User: A phenylalanine stands out at this site, sharing a target loop with tyrosine, proline and methionine. The target is an M55 family metallopeptidase from a Candidatus Bathyarchaeota archaeon.

Target sequence: MKVYIVCDLEGVAGVVDFKKQCMEDGAYYQQAIRVATHELNALVEGLIEGGATEVYAWPGHGDFPGGIDFELLHPECKLVMHAGDGGPAGIDENFDAMVLHGLHGMAGAPSGVLSHSFYPMPRNIWFDDVLIGEIAMNIYSFCEHNVPCIMVTGDQAAVDEATRLIHNIEGVAVKWGLSEKEKLGALTVRQAISLSPAKARERIREAAQRALQRVSEFKPLKLKKPFTLRVEYIEPKYVEEKANLPGVTRLDEFTITKQCHGLEDVIL

Starting 77-residue minibinder: GFFRFFNSKLMIRFIYDELVKKGASEESLKLFKEIMDYVQAGDDEMVKKLISKMSKKDADNMRFFVSLFRYFARKNR

A model of the two together, with the target as the first chain:
Amino acid sequence: MKVYIVCDLEGVAGVVDFKKQCMEDGAYYQQAIRVATHELNALVEGLIEGGATEVYAWPGHGDFPGGIDFELLHPECKLVMHAGDGGPAGIDENFDAMVLHGLHGMAGAPSGVLSHSFYPMPRNIWFDDVLIGEIAMNIYSFCEHNVPCIMVTGDQAAVDEATRLIHNIEGVAVKWGLSEKEKLGALTVRQAISLSPAKARERIREAAQRALQRVSEFKPLKLKKPFTLRVEYIEPKYVEEKANLPGVTRLDEFTITKQCHGLEDVIL
Amino acid sequence: GFFRFFNSKLMIRFIYDELVKKGASEESLKLFKEIMDYVQAGDDEMVKKLISKMSKKDADNMRFFVSLFRYFARKNR
Repeated sequence: MKVYIVCDLEGVAGVVDFKKQCMEDGAYYQQAIRVATHELNALVEGLIEGGATEVYAWPGHGDFPGGIDFELLHPECKLVMHAGDGGPAGIDENFDAMVLHGLHGMAGAPSGVLSHSFYPMPRNIWFDDVLIGEIAMNIYSFCEHNVPCIMVTGDQAAVDEATRLIHNIEGVAVKWGLSEKEKLGALTVRQAISLSPAKARERIREAAQRALQRVSEFKPLKLKKPFTLRVEYIEPKYVEEKANLPGVTRLDEFTITKQCHGLEDVIL
Repeated sequence: GFFRFFNSKLMIRFIYDELVKKGASEESLKLFKEIMDYVQAGDDEMVKKLISKMSKKDADNMRFFVSLFRYFARKNR
């Protein structure tokens, strides 16, 4: 079976600080990407044990190096390099499944560790009446190619978010948000409880094997088209910037709306 | 690709407001727009030179927000 992994850094066990761990010049960034890569490797090993013969990963944490230490990468994993332009590269109908690794909850998610939706100014995003974030956007992009999402790892908020979309998804929560530590627009950092890296790897490997053995139980999530996009921003000034774009209407002081005929029409 | 959600103009406006909230000097705020032009142009040496003209407090905050801009720009490109 051919499997595609979307991996991010913010949802990795022990990764709890944007400045120190998620930004490339952070004092703990190099440690964070090593932990992330070992976590990814455990996922790859579990997928192979579950029947994977080809495994690809797209490091969604930026263009380069993308939050992954390439020297440490599992020998059976192929990595998309220069990941930054236009979402997960190389998706086609020949993939049997996709997996979300190291994702985080959307802006405002209860108990999210590093919660946000793309950047600090979107507070809420809807397709029709469904509240969405980065998890939904990734899942829908693969469903365009008839590829089902079978597994998610991240904080508990990410697991809950994915489970609302795919009720039977294999979920591994590796950390839990507690009290709010910091807020930057709609971006929230929380004090967190985390599994050790070794325990997170153990749980991810076991879940990956189960998820792929259960692959026939998963259906590609369907995106209804057309759909009404709504984006609520933290302040009215961000609506002003967007309100003059083609097809965009001001719904209220904080919110734009747009009719979309596919994911390519989405603006934030 | 449909993940091209980053709006550099909005992010720059957000950072400006955050610098004001942190008490950035008028001189530092005047340099901010030029700094962000060089950030977007990839001229790291000019960014460092302009930041070096600031007080320690304003320089530390400016470095943080430049890193934050790069973080979201790379993540949502």

Model: Every structure and outcome here is computed, so even a believable effect on binding remains unmeasured.

User: The binder's loop residue Phe3 rests against the target's Gly86, Gly87, Pro88 and Met137. What does F3W do?

Model: It is predicted to be neutral. The larger ring keeps those contacts and adds the target's Asn138, but the starting design remains the incumbent.

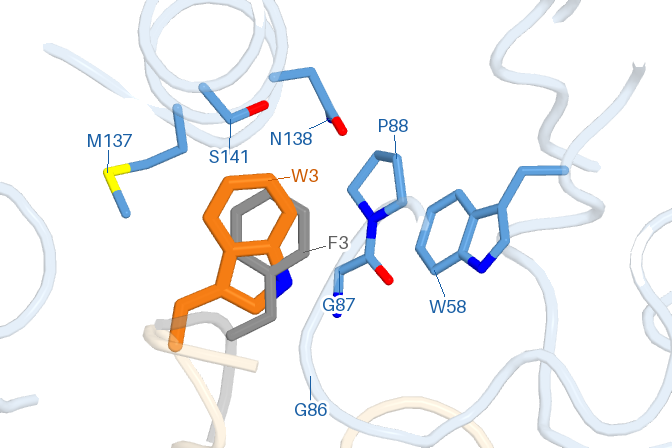
F3W near target Pro88, Met137 and Asn138, with the old side chain gray, the new one orange and target residues blue. Only one of the repeated predictions is pictured each time, with dashes for its possible hydrogen bonds; a bond that most other predictions lack is treated as absent in the text.

User: What about F14N/F64L/Y71I/N76F? On the target, Phe14 touches Pro120, Met121 and Leu184, Phe64 touches Met23, and Tyr71 and Asn76 hydrogen-bond to Glu10 and the Phe118 backbone, respectively.

Model: The modelled interface deteriorates sharply, leaving no reliable pose. Losing three aromatic rings may strip away hydrophobic packing, though no single mutation can be blamed.

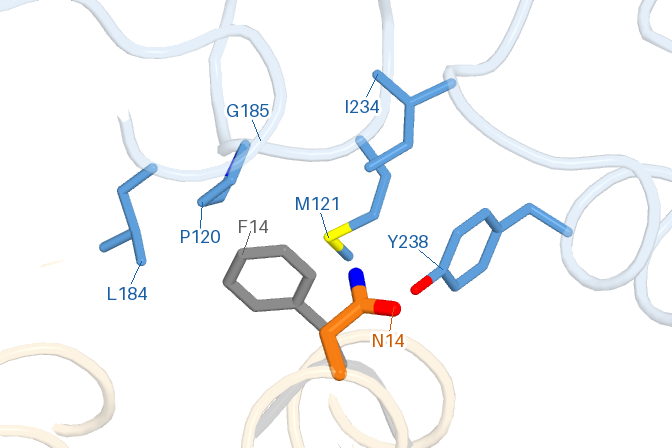
F14N overlaid on the incumbent's pose, near target Pro120, Met121 and Leu184.

User: And F2G, where the binder's Phe2 only grazes the target's Gly86, Leu263 and Glu264?

Model: Predicted binding is essentially unchanged. Glycine forms a backbone hydrogen bond with the target's Gly87, and the ring seems dispensable.

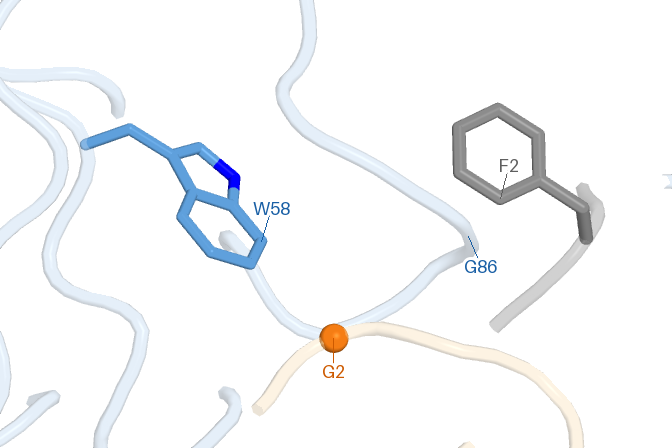
F2G near target Trp58 and Gly86, with the old binder overlaid on the new pose.

User: G1H/F2Y/F3A/N76M alters the binder's first three residues, all near the target's Gly86, and Asn76, which bonds to the target's Phe118. What happens?

Model: This candidate is predicted to be neutral. His1 and Tyr2 hydrogen-bond to the target's Gly86, and Met76 meets its Phe118 and Tyr119. Ala3 makes little contact, but Tyr2 reaches the target's Met137, perhaps compensating.

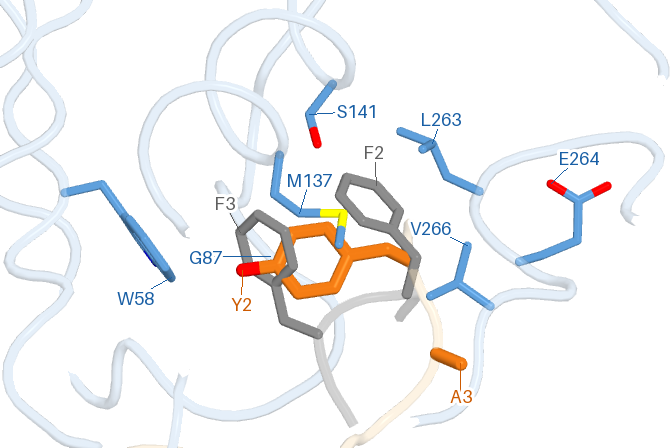
F2Y and F3A near target Gly87, Met137 and Leu263.

User: How does R4H/R13D/F14V/F64V fare? Arg4 and Arg13 form salt bridges with the target's Asp85 and Glu241, while Phe14 and Phe64 flank its Leu184.

Model: It is predicted to bind far more weakly. Both bridges vanish, Val14 covers less of the target, and Val64 has no stable contact. Smaller hydrophobic groups and an acid near the target's Glu241 could both contribute.

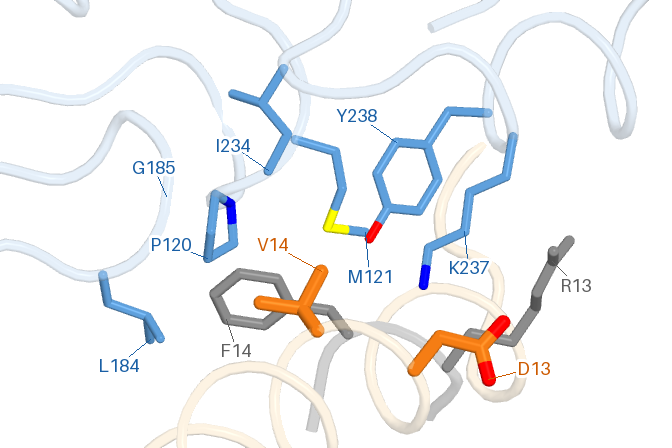
F14V and R13D near target Met121, Leu184, Lys237 and Tyr238.

User: Met11, in the binder's first helix, lies against the target's Pro120 and Met121. What of M11F?

Model: The modelled interface holds steady. The ring also reaches the target's Tyr119, suggesting that either hydrophobic side chain serves.

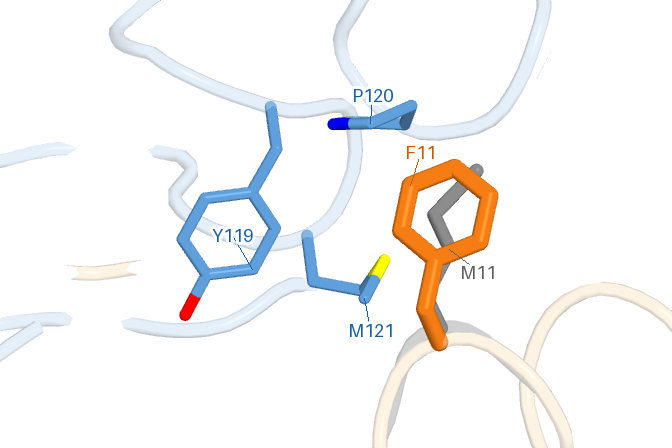
M11F beside target Tyr119, Pro120 and Met121.

User: What about F3I, replacing the ring on the target's Gly86, Gly87, Pro88 and Met137?

Model: Predicted binding stays level. Isoleucine keeps the target's Met137 and trades the rest for Leu263 and Val266, apparently an even exchange.

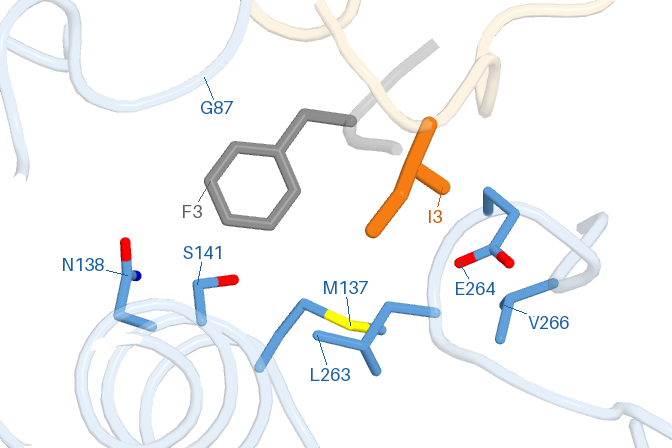
F3I near target Met137, Leu263 and Val266.

User: R4D reverses the charge of the binder's Arg4, which pairs with the target's Asp85. What follows?

Model: The reversal is predicted to be neutral. Asp4 makes no lasting contact, so that bridge probably contributes little.

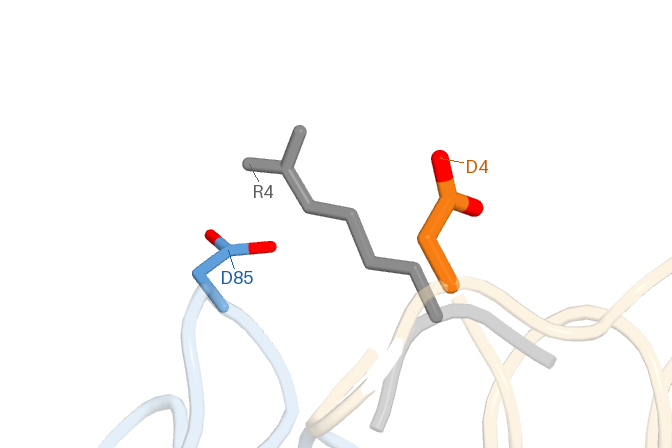
R4D near target Asp85.

User: Leu10, in the binder's first helix, touches the target's Met121, Tyr238 and Glu241. And L10M?

Model: It is predicted to boost binding and becomes the incumbent. Methionine keeps those neighbors and adds the target's Tyr119, Tyr233 and Lys242. Its longer, flexible chain probably fits better among the tyrosines.

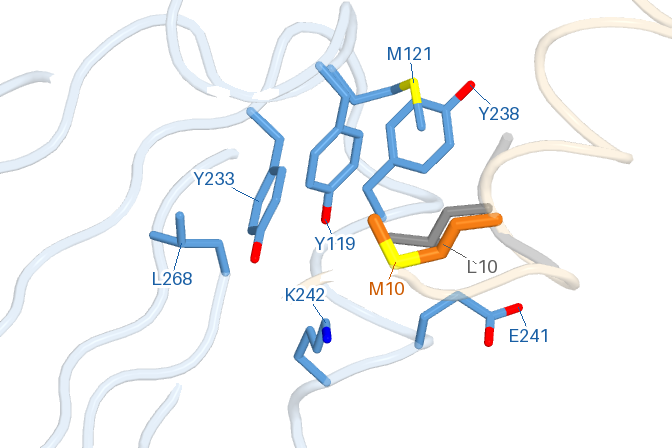
L10M among target Tyr119, Met121, Tyr233 and Tyr238.

User: What does R13N/S67K/F72N/R77H do? On the target, Arg13 pairs with Glu241, Ser67 bonds to Asp25, Phe72 contacts Phe18, Phe118, Tyr119 and Pro120, and Arg77 pairs with Asp63.

Model: It is predicted to be strongly deleterious. Asn13 and Lys67 retain polar contacts, but Asn72 and His77 scarcely reach the target. Uncovering the hydrophobic patch beneath Phe72 is a plausible cause, though it is not isolated.

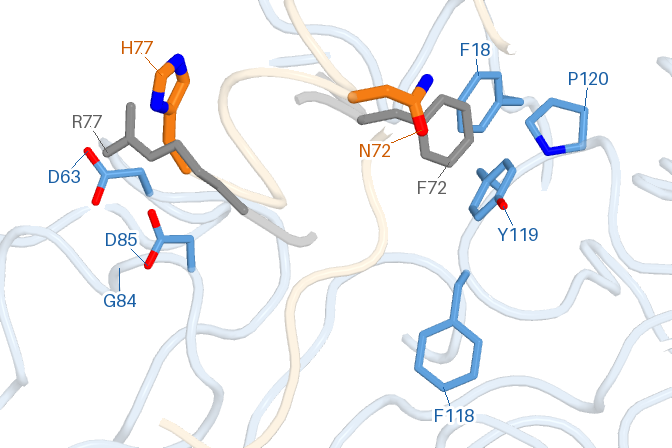
F72N and R77H near target Asp63, Phe118, Tyr119 and Pro120.

User: And F5L? The binder's loop residue Phe5 contacts the target's Phe118, Met137, Val266, Ile267 and Leu268.

Model: The modelled interface is about as good. Leucine loses the target's Met137, keeps the others and adds a backbone hydrogen bond with its Tyr119. An aliphatic group seems sufficient.

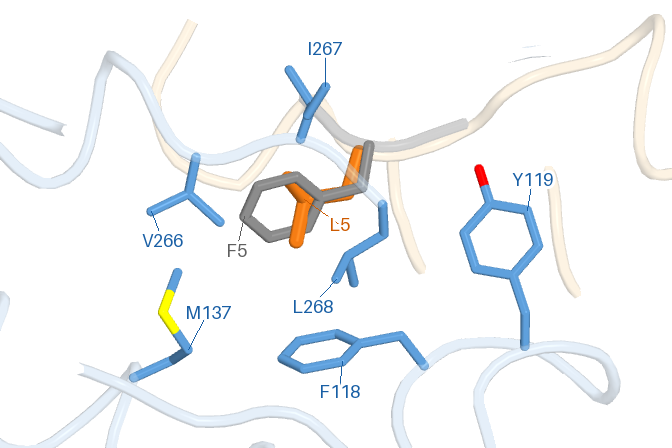
F5L near target Phe118, Val266 and Leu268.

User: Asn76, in the binder's fourth helix, touches the target's Phe118 and bonds to its backbone. What does N76F do alone?

Model: This candidate is predicted to bind more tightly, making it the incumbent. The hydrogen bond goes, and Phe76 lies against the target's Phe118. Aromatic packing may suit this spot, although contacts also shift elsewhere, including a new bridge from the binder's Lys9 to the target's Glu241.

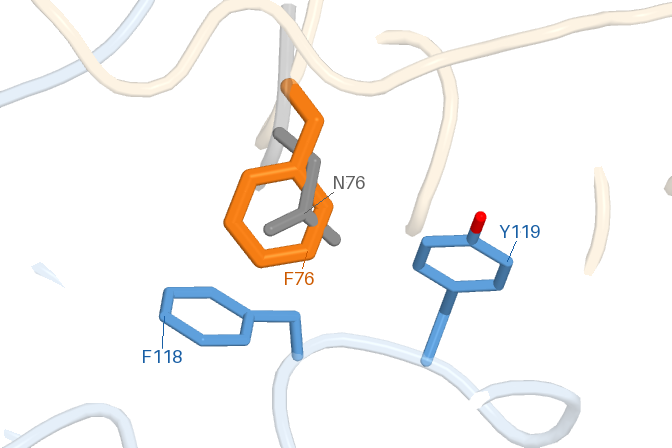
N76F beside target Phe118 and Tyr119.

User: The binder's Phe3 now also touches the target's Phe118 and Asn138. How does F3W fare in this setting?

Model: Again it is predicted to be neutral. Tryptophan makes the same contacts, so its extra bulk seems to add nothing.

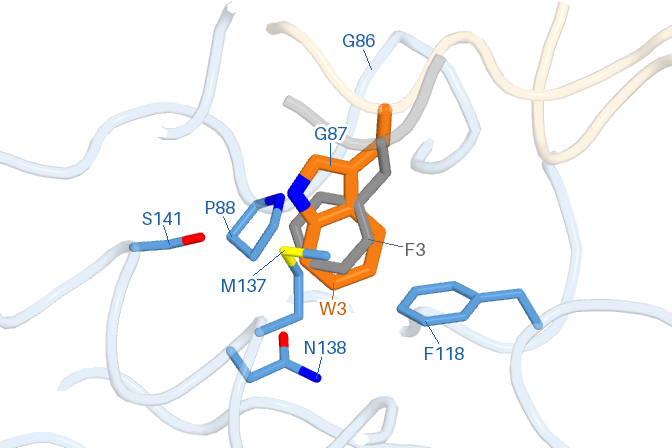
F3W near target Pro88, Phe118, Met137 and Asn138.

User: What about F2T/Y71Q/R74H/R77F? On the target, Phe2 touches Leu263, Tyr71 contacts Phe18, Met23, His61 and Gly62, Arg74 pairs with Glu24, and Arg77 brushes Asp85.

Model: The set is predicted to diminish binding greatly. Thr2 and His74 make only backbone bonds, and Phe77 hardly engages. Gln71 keeps the target's Met23 and bonds to its Glu24 backbone, but leaves His61. Since other candidates tolerate changes at position 2, losing Tyr71 is a likelier, though unproven, cause.

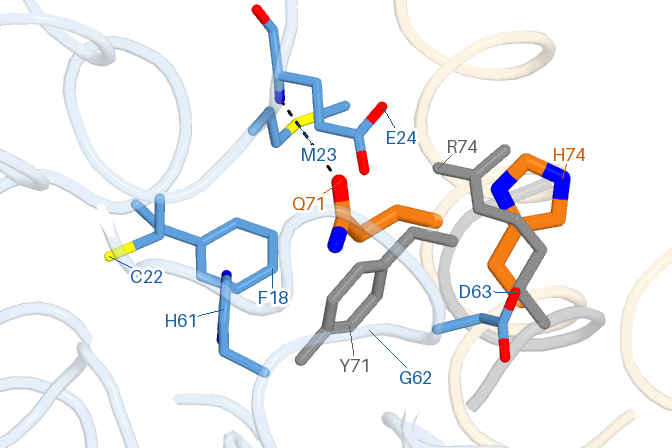
Y71Q and R74H near target Met23, Glu24, His61 and Asp63.

User: And K9Y, where the binder's Lys9 bridges to the target's Glu241?

Model: Predicted binding hardly moves. Tyrosine still rests against that glutamate, so the charge appears optional.

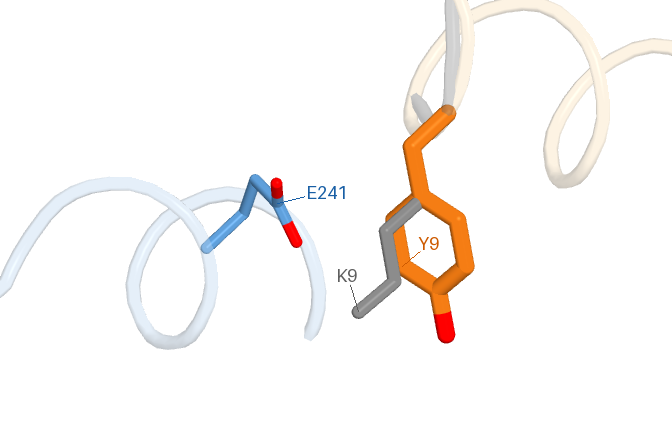
K9Y beside target Glu241.

User: What happens with F3W/R4H/L68M/R74A? On the target, Phe3 covers Pro88 and Met137, Arg4 and Arg74 pair with Asp85 and Glu24, and Leu68 touches Phe18, Met23 and Leu184.

Model: The modelled interface improves, and this becomes the incumbent. Trp3 keeps the old contacts, both salt bridges disappear, and Met68 loses the target's Met23. The binder's Phe64 and Phe72 now reach the target's Phe18, which may help. F3W alone is predicted to be neutral, and none of the others can be credited individually.

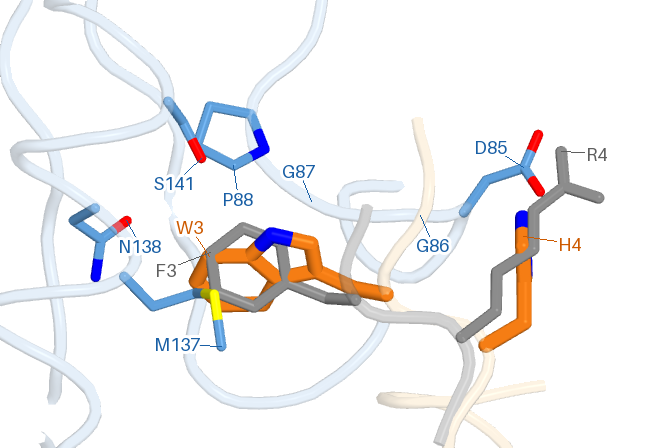
F3W and R4H near target Asp85, Pro88 and Met137.

User: Which design comes out best overall?

Model: That last candidate, which carries F3W/R4H/L10M/L68M/R74A/N76F. It has a confidently modelled interface and is predicted to bind far more tightly than the start.

Final sequence: GFWHFFNSKMMIRFIYDELVKKGASEESLKLFKEIMDYVQAGDDEMVKKLISKMSKKDADNMRFFVSMFRYFAAKFR

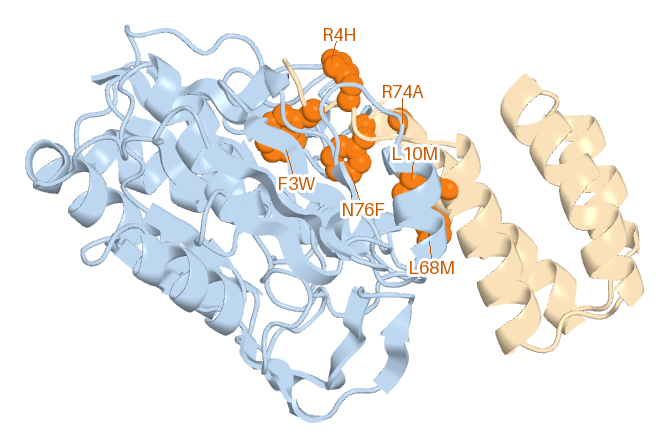
The final complex, with the target pale blue, the binder pale orange and side chains that differ from the start as orange spheres.

User: So what does this target want from a binder?

Model: The predictions favor broad hydrophobic coverage of the target's loop from Phe118 to Met121 and the surface around Phe18, Met23 and Leu184. The clearest preferences are for methionine at binder position 10, among the target's tyrosines, and phenylalanine at 76, against its Phe118.

They also favor keeping the binder's aromatic Phe14, Phe64, Tyr71 and Phe72, and perhaps Arg13 opposite the target's Glu241, although that evidence comes only from combined mutations. Binder positions 3, 5 and 11 accept different hydrophobic groups, position 2 is permissive, and the salt bridges from 4, 9 and 74 appear expendable. The thing to avoid is replacing those four aromatic residues with smaller or polar ones, a feature of every candidate predicted to bind much more weakly.